# Shaping a minibinder for an rRNA methyltransferase

The target is a Bacillota 23S rRNA (cytidine1920-2'-O)/16S rRNA (cytidine1409-2'-O)-methyltransferase, possibly just one domain of it.

Target sequence: MDKIRLDVLAANQVSTRTKAQDLIKAGKVKVNGRVMLKPSSLVDPKDQIEIDQRDMYVSRGAYKLKACLEENDVCLDHQVVLDIGASTGGFTQICLEWNALKVYSLDVGHFQLAPLLEEDDRVIKMEGKNGRYIEPDWFDDPIDFLCMDVSFISCKTILKPVLEKMKIRHCAILIKPQFECGPQYLNAKGVLKNTRVQRSILDDMQHFMFQYYEKIHIMESPIKGRNGNQEYMLYADKRRDLS

Starting binder: SARRRRERRYWRRWMEYLFQQARAGEISLPQLGMALEDAFERAGDIAGELIEDARELARRYLR

Computed backbone of the complex, before any changes:
């Protein structure tokens, strides 16, 4: 009978043995439906392992970018990242997990970035900054990758000045149709139900981004937005006129 | 015109929603400011009327 340590088996799902041990000790790991607290517990390799990852990242928004980067086989090794709408830093954290060299975490708000990210020397906090008025001299580096999660405004309001002023090789944008469609299409709870309007918004975003990029892929976000609104991740690559 | 009145009514409803979110603490005042600026820009020729509507809403919701 080939039993193995629980922390070894769990590490296959959570990247490192140390992370697996921490989750096990925190009561986040179940084996065949039972919580197991000892990383050294011997388990059958065929046992059903459930890991509660809801508290793994500083925000659930992280999973939206993670899914996009996985789906598109994105590599951020040695790249400089701009994260617009960083908030607590969910997207920033994913970019660090993808081995970004440096992340500029930009938000119009203040005191939002999670302490563990604020303390990471690869992260440059840019709070109180409105991306609409972005200037290249805000940065000490060329930006390789843009990720963006903004609410209550159109994505284009930020994207247009950013992409006109900076030649960014690839990007991942969270599209929130409820903030693109105009108020006449929203119910009292701010939910966009009309699927024809949703498709029109996605088509419009694709046409807008084709002005700047040759390759575009749009996917459903694995997590719904406010009040159950369906959101989408747009990945764009092969920036036009990069020479 | 009828178009201007219809569009003003739609944008005013959106701005009222934004002010409600700000009063509820769901968005910060900087985020509210950014969202109002976006609405004014997207509304085009009726932006001046919306600015006046926003001042009224601010008095109602932020006082």
């Amino acid at each position: 009978m080939d039993k193995i340590r629980l922390d070894v088996l769990a590490a296959n799902q959570v990247s490192t043995r140390t992370k697996a041990q921490d989750l096990i000790k925190a009561g986040k790991v179940k084996v065949n439906g039972r919580v197991m607290l000892k990383p050294s517990s011997l388990v059958d390799p065929k046992d059903q392992i459930e890991i509660d990852q809801r508290d793994m990242y500083v925000s659930r928004g992280a999973y939206k970018l993670k899914a996009c980067l996985e789906e598109n086989d994105v590599c951020l090794d040695h790249q400089v990242v701009l994260d617009i709408g960083a908030s607590t830093g969910g997207f920033t954290q994913i970019c660090l997990e993808w081995n970004a060299l440096k992340v500029y975490s930009l938000d119009v708000g203040h005191f939002q970035l999670a302490p563990l990210l604020e303390e990471d020397d690869r992260v440059i906090k840019m709070e109180g900054k409105n991306g609409r008025y972005i200037e290249p001299d805000w940065f000490d580096d060329p930006i390789d990758f843009l990720c963006m999660d903004v609410s209550f405004i159109s994505c284009k309001t930020i994207l247009k000045p950013v992409l006109e002023k900076m030649k960014i090789r690839h990007c991942a944008i969270l599209i929130k149709p409820q903030f693109e469609c105009g108020p006449q299409y929203l119910n009292a709870k701010g939910v966009l139900k009309n699927t024809r309007v949703q498709r029109s918004i996605l088509d419009d975003m694709q046409h807008f981004m084709f002005q700047y990029y040759e390759k575009i892929h749009i996917m459903e976000s694995p997590i719904k937005g406010r009040n159950g609104n369906q959101e989408y991740m747009l990945y764009a690559d092969k920036r036009r006129d990069l020479s | 015109s009828a178009r201007r009145r219809r569009e003003r009514r739609y944008w005013r409803r959106w701005m009222e929603y934004l002010f409600q979110q700000a009063r509820a603490g769901e968005i910060s005042l900087p985020q509210l400011g950014m969202a109002l600026e976006d609405a004014f820009e997207r509304a085009g020729d009726i932006a001046g009327e919306l600015i006046e509507d926003a001042r009224e809403l601010a008095r109602r919701y932020l006082r």

The site spans several target loops and short helical stretches, including hydrophobic V108, F152, I153 and P183 and polar R132, S154 and T157. The 63-residue binder meets it with two helices and their connecting loop. All structures and outcomes here are computed, with no laboratory measurement behind them. Each candidate makes one replacement in the template, the best design so far.

## Around target F152 and V108

Problem: Binder L18, in helix 1, rests against target F152. True or false: L18->Y and the template are predicted to bind about equally.

Solution: False; the candidate is predicted to bind worse, and cannot be placed reliably. Tyrosine may be too bulky or polar here.

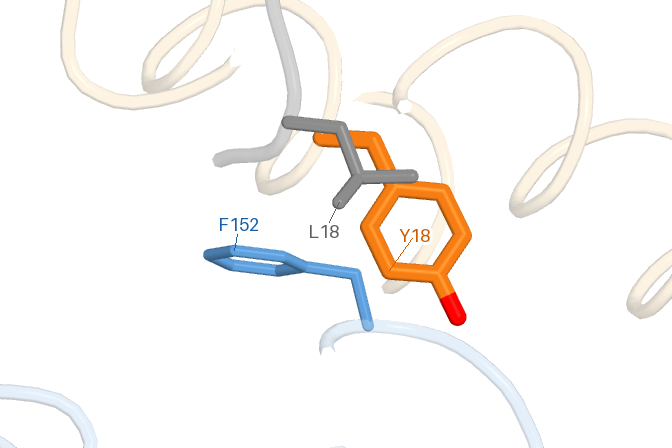
L18->Y beside target F152, with the old side chain gray, the new one orange and target residues blue. Each close-up shows one of several predicted models, with close polar atoms joined by dashes; the discussion ignores those that don't recur across predictions.

Problem: Binder P30, in helix 2, touches target V108. Were the binder to carry P30->H, how would it fare?

Solution: Likely worse than the template, with no dependable pose. Proline's compact, nonpolar ring probably suits valine better than histidine does.

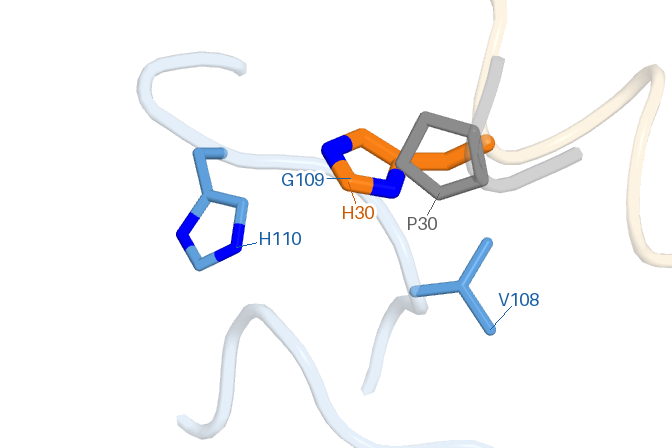
P30->H with target V108, G109 and H110.

Problem: Binder M34, in helix 2, lies against target V108, N130 and I153. Up, down or flat: where does M34->H send predicted binding?

Solution: Down, and the pose becomes uncertain. Flexible methionine can presumably follow this largely hydrophobic surface where a rigid, polar ring cannot.

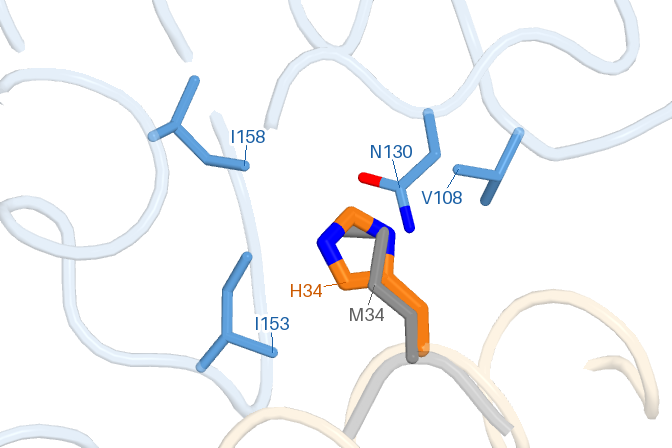
M34->H with target V108, N130, I153 and I158.

Problem: Binder A35, in helix 2, meets target F152. Is it true that A35->G leaves predicted binding about unchanged?

Solution: No, it weakens. Glycine only grazes F152, and binder M34 loses target N130. Removing the methyl group likely costs packing and may loosen the helix.

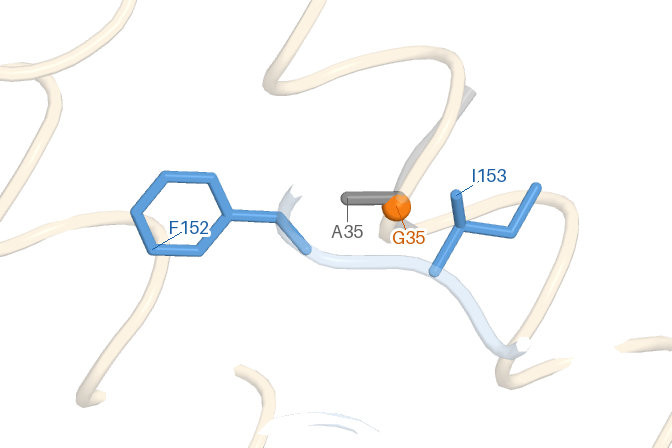
A35->G with target F152 and I153.

## The stretch from target F179 to L186, and S154

Problem: Binder W14, in helix 1, contacts target F152, F179, P183 and L186. How would W14->V compare with the template?

Solution: It is predicted to bind far worse, with no trustworthy pose. Valine is probably too small to bridge the hydrophobic surface that tryptophan covers.

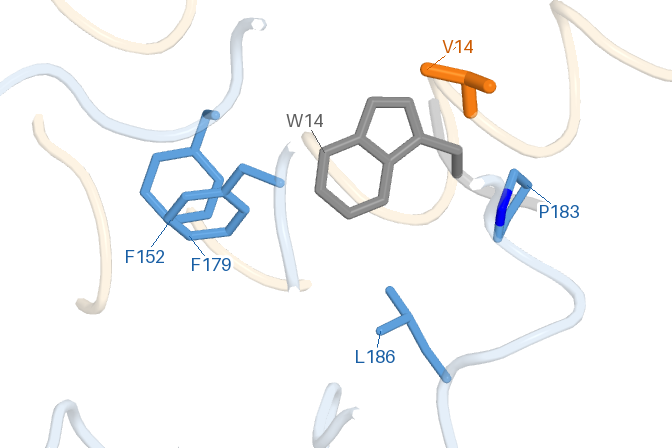
W14->V with target F152, F179, P183 and L186.

Problem: Binder R42, in helix 2, leans on target S154. Does R42->S move predicted binding up, down or neither?

Solution: Neither. Serine makes no lasting target contact. Among other shifts, binder E37 loses its salt bridge to target R132 while binder D38 gains one, which may compensate. The template remains the starting design.

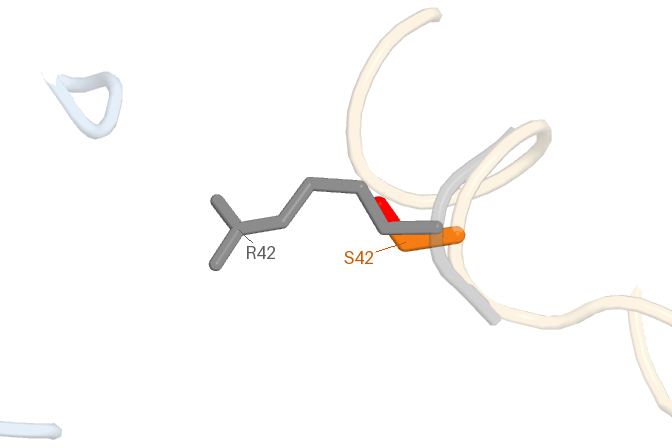
R42->S, with the old binder laid onto the new pose and no target residue close enough to draw.

Problem: Binder Y10, in helix 1, sits against target P183 and Q184. True or false: Y10->D makes little difference to predicted binding.

Solution: False; the prediction improves, and this candidate becomes the template. Aspartate touches the same two residues, while binder E37 stops packing against target Y133. The contacts do not explain the gain, though an aromatic ring seems unnecessary here.

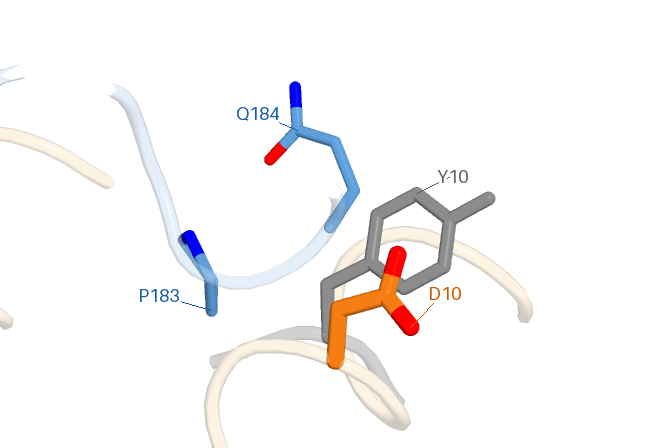
Y10->D with target P183 and Q184.

## Along binder helix 2

Problem: Binder Q31 only brushes target V108. What would we expect from Q31->M?

Solution: Binding likely on par with the template. Methionine settles against V108 and F152, but the extra hydrophobic contact brings no clear benefit and is not kept.

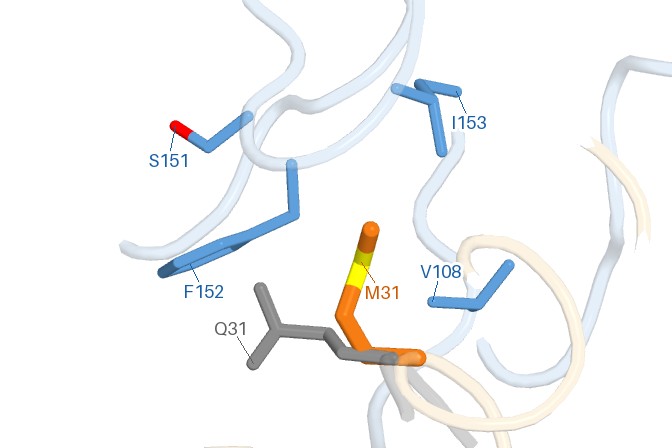
Q31->M with target V108, S151, F152 and I153.

Problem: Binder E37 lies against target R132, forms a salt bridge with it and hydrogen-bonds to target Y133. Up, down or flat for predicted binding with E37->V?

Solution: Flat. Valine loses both polar interactions and scarcely reaches R132. Perhaps binder E41, which also pairs with R132, is enough. E37 stays.

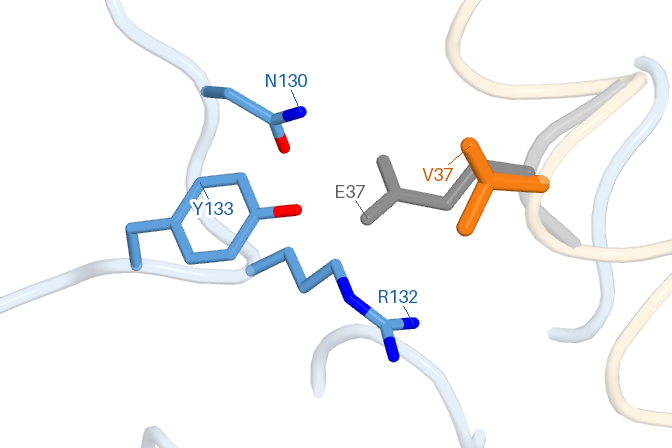
E37->V with target N130, R132 and Y133.

Problem: In this template, binder R42 touches target S154 and hydrogen-bonds to the backbone of target F179 and E180. True or false: R42->A is predicted to bind about as well.

Solution: True. Like serine, alanine holds no steady contact, so arginine's interactions appear dispensable. The template is unchanged.

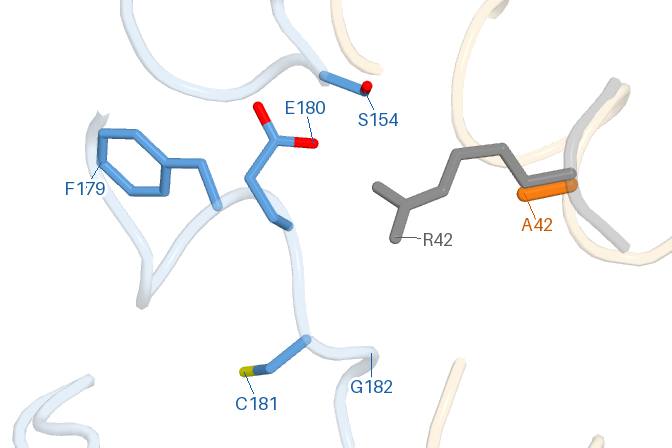
R42->A with target S154, F179, E180, C181 and G182.

## The target loops flanking F152

Problem: Binder Y17, in helix 1, now only skims target F152 and R226. Were it replaced, as Y17->L, how would the binder fare?

Solution: Likely level with the template, so Y17 stays. Leucine lightly touches target A188 and G190 instead, apparently trading one marginal contact for another.

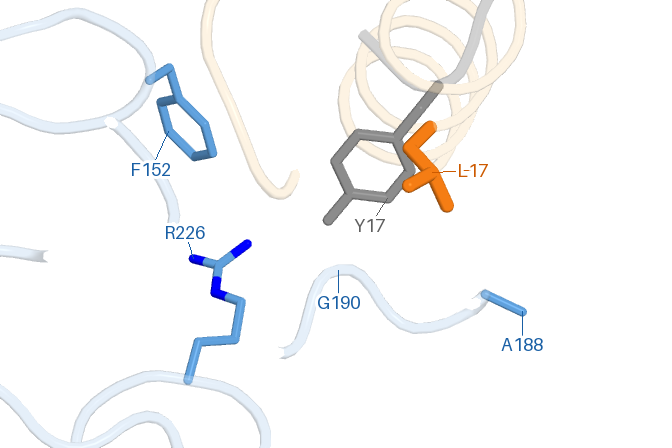
Y17->L with target F152, A188, G190 and R226.

Problem: Binder D38, in helix 2, rests on target I153 and hydrogen-bonds to target T157 and the S154 backbone. Does D38->E raise, lower or preserve predicted binding?

Solution: It raises it, giving a new template. Glutamate keeps these interactions and also packs against S154. Binder R13 gains a hydrogen bond to the target L186 backbone, while binder R42 loses S154 and its bond to F179. The extra methylene may let the carboxylate reach its partners more comfortably.

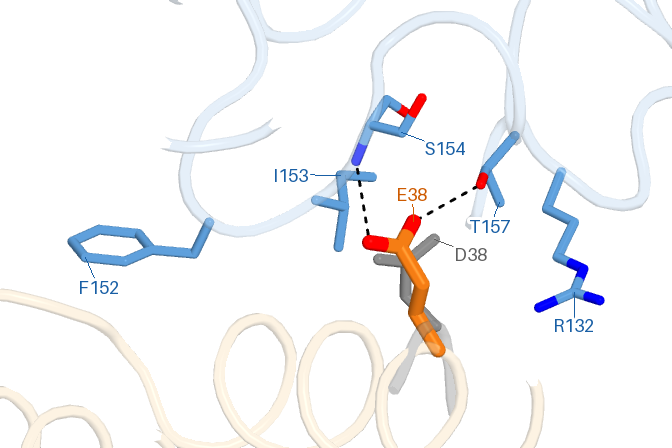
D38->E with target R132, F152, I153, S154 and T157.

Problem: Binder Q31 now sits against target V108. True or false: Q31->E and the template are predicted to bind about equally.

Solution: True. Glutamate keeps V108 but approaches the like-charged target D107, and binder Q21 gains contact with target F152. With methionine also neutral in effect, position 31 looks tolerant. Q31 stays.

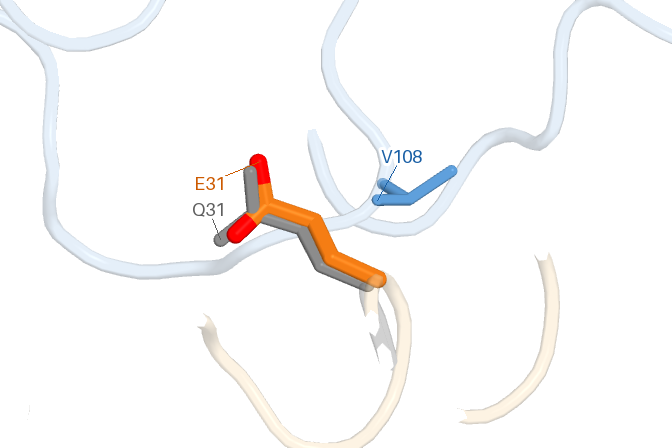
Q31->E beside target V108.

Problem: Binder A35 still meets target F152. How would A35->L fare?

Solution: It is predicted to bind far worse, and no reliable pose emerges. Together with the glycine result, this suggests a gap that fits a methyl group and little more.

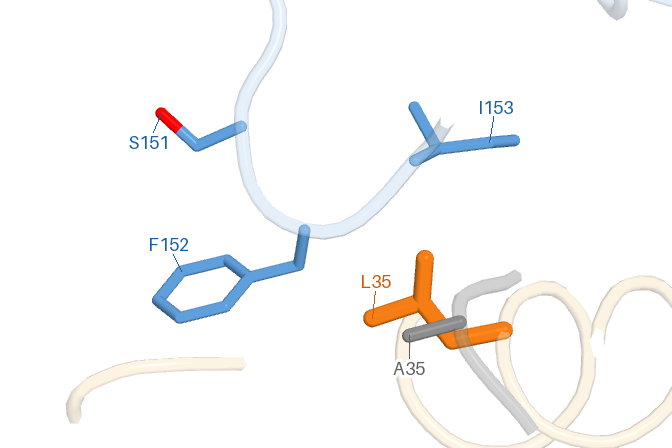
A35->L with target S151, F152 and I153.

Problem: Binder Q20, in helix 1, has no consistent target contact. Up, down or flat for predicted binding with Q20->R?

Solution: Flat, so it is not adopted. Arginine just reaches target A188, and binder Y17 gains target G190. The position is probably too peripheral to matter much.

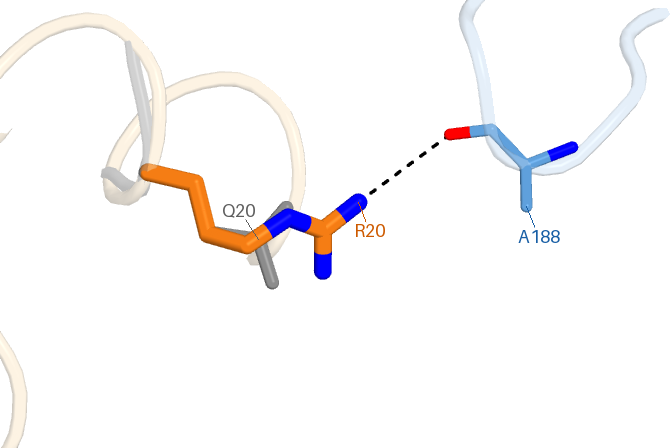
Q20->R beside target A188.

Problem: Binder I27, in the connecting loop, presses on target F152. True or false: I27->A leaves predicted binding about the same.

Solution: False; it is predicted to bind better and becomes the template. Alanine still touches F152, and binder Q21 joins it there. Binder Y17 gains target K189 and G190, while binder R42 loses its bond to the target E180 backbone. Less bulk may let helix 1 settle closer.

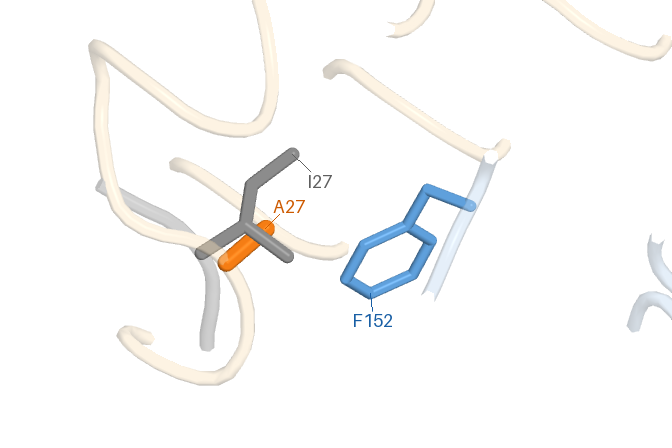
I27->A beside target F152.

## The interface as a whole

The best design carries Y10->D, D38->E and I27->A. It is predicted to bind far better than the starting design, with a confidently modelled interface.

Final binder: SARRRRERRDWRRWMEYLFQQARAGEASLPQLGMALEEAFERAGDIAGELIEDARELARRYLR

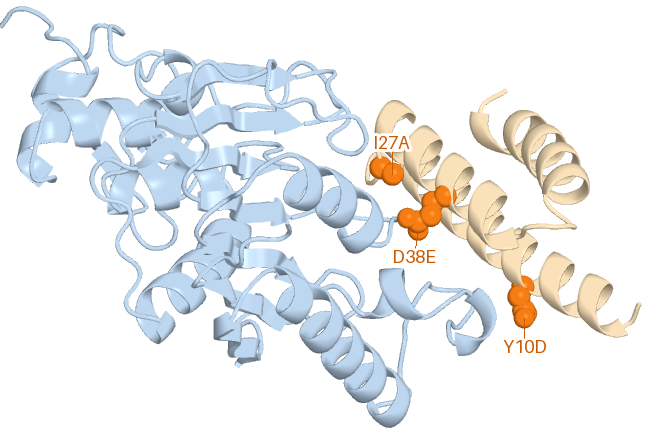
The whole final complex, with the target pale blue, the binder pale orange and side chains that differ from the start as orange spheres.

The predictions favor a closely fitted hydrophobic collar around target F152: the large aromatic W14, the aliphatic L18, and alanines at binder positions 27 and 35. Beside it, they favor nonpolar P30 and M34 against target V108. Glutamate is preferred to aspartate at binder position 38, facing target S154 and T157, and aspartate to tyrosine at position 10, facing target P183 and Q184. Binder positions 17, 20, 31, 37 and 42 tolerate the replacements tried, even where a salt bridge or hydrogen bond is lost.

The changes the predictions disfavor are shrinking W14 to valine, putting tyrosine at 18 or histidine at 30 or 34, and swapping A35 for glycine or, especially, leucine.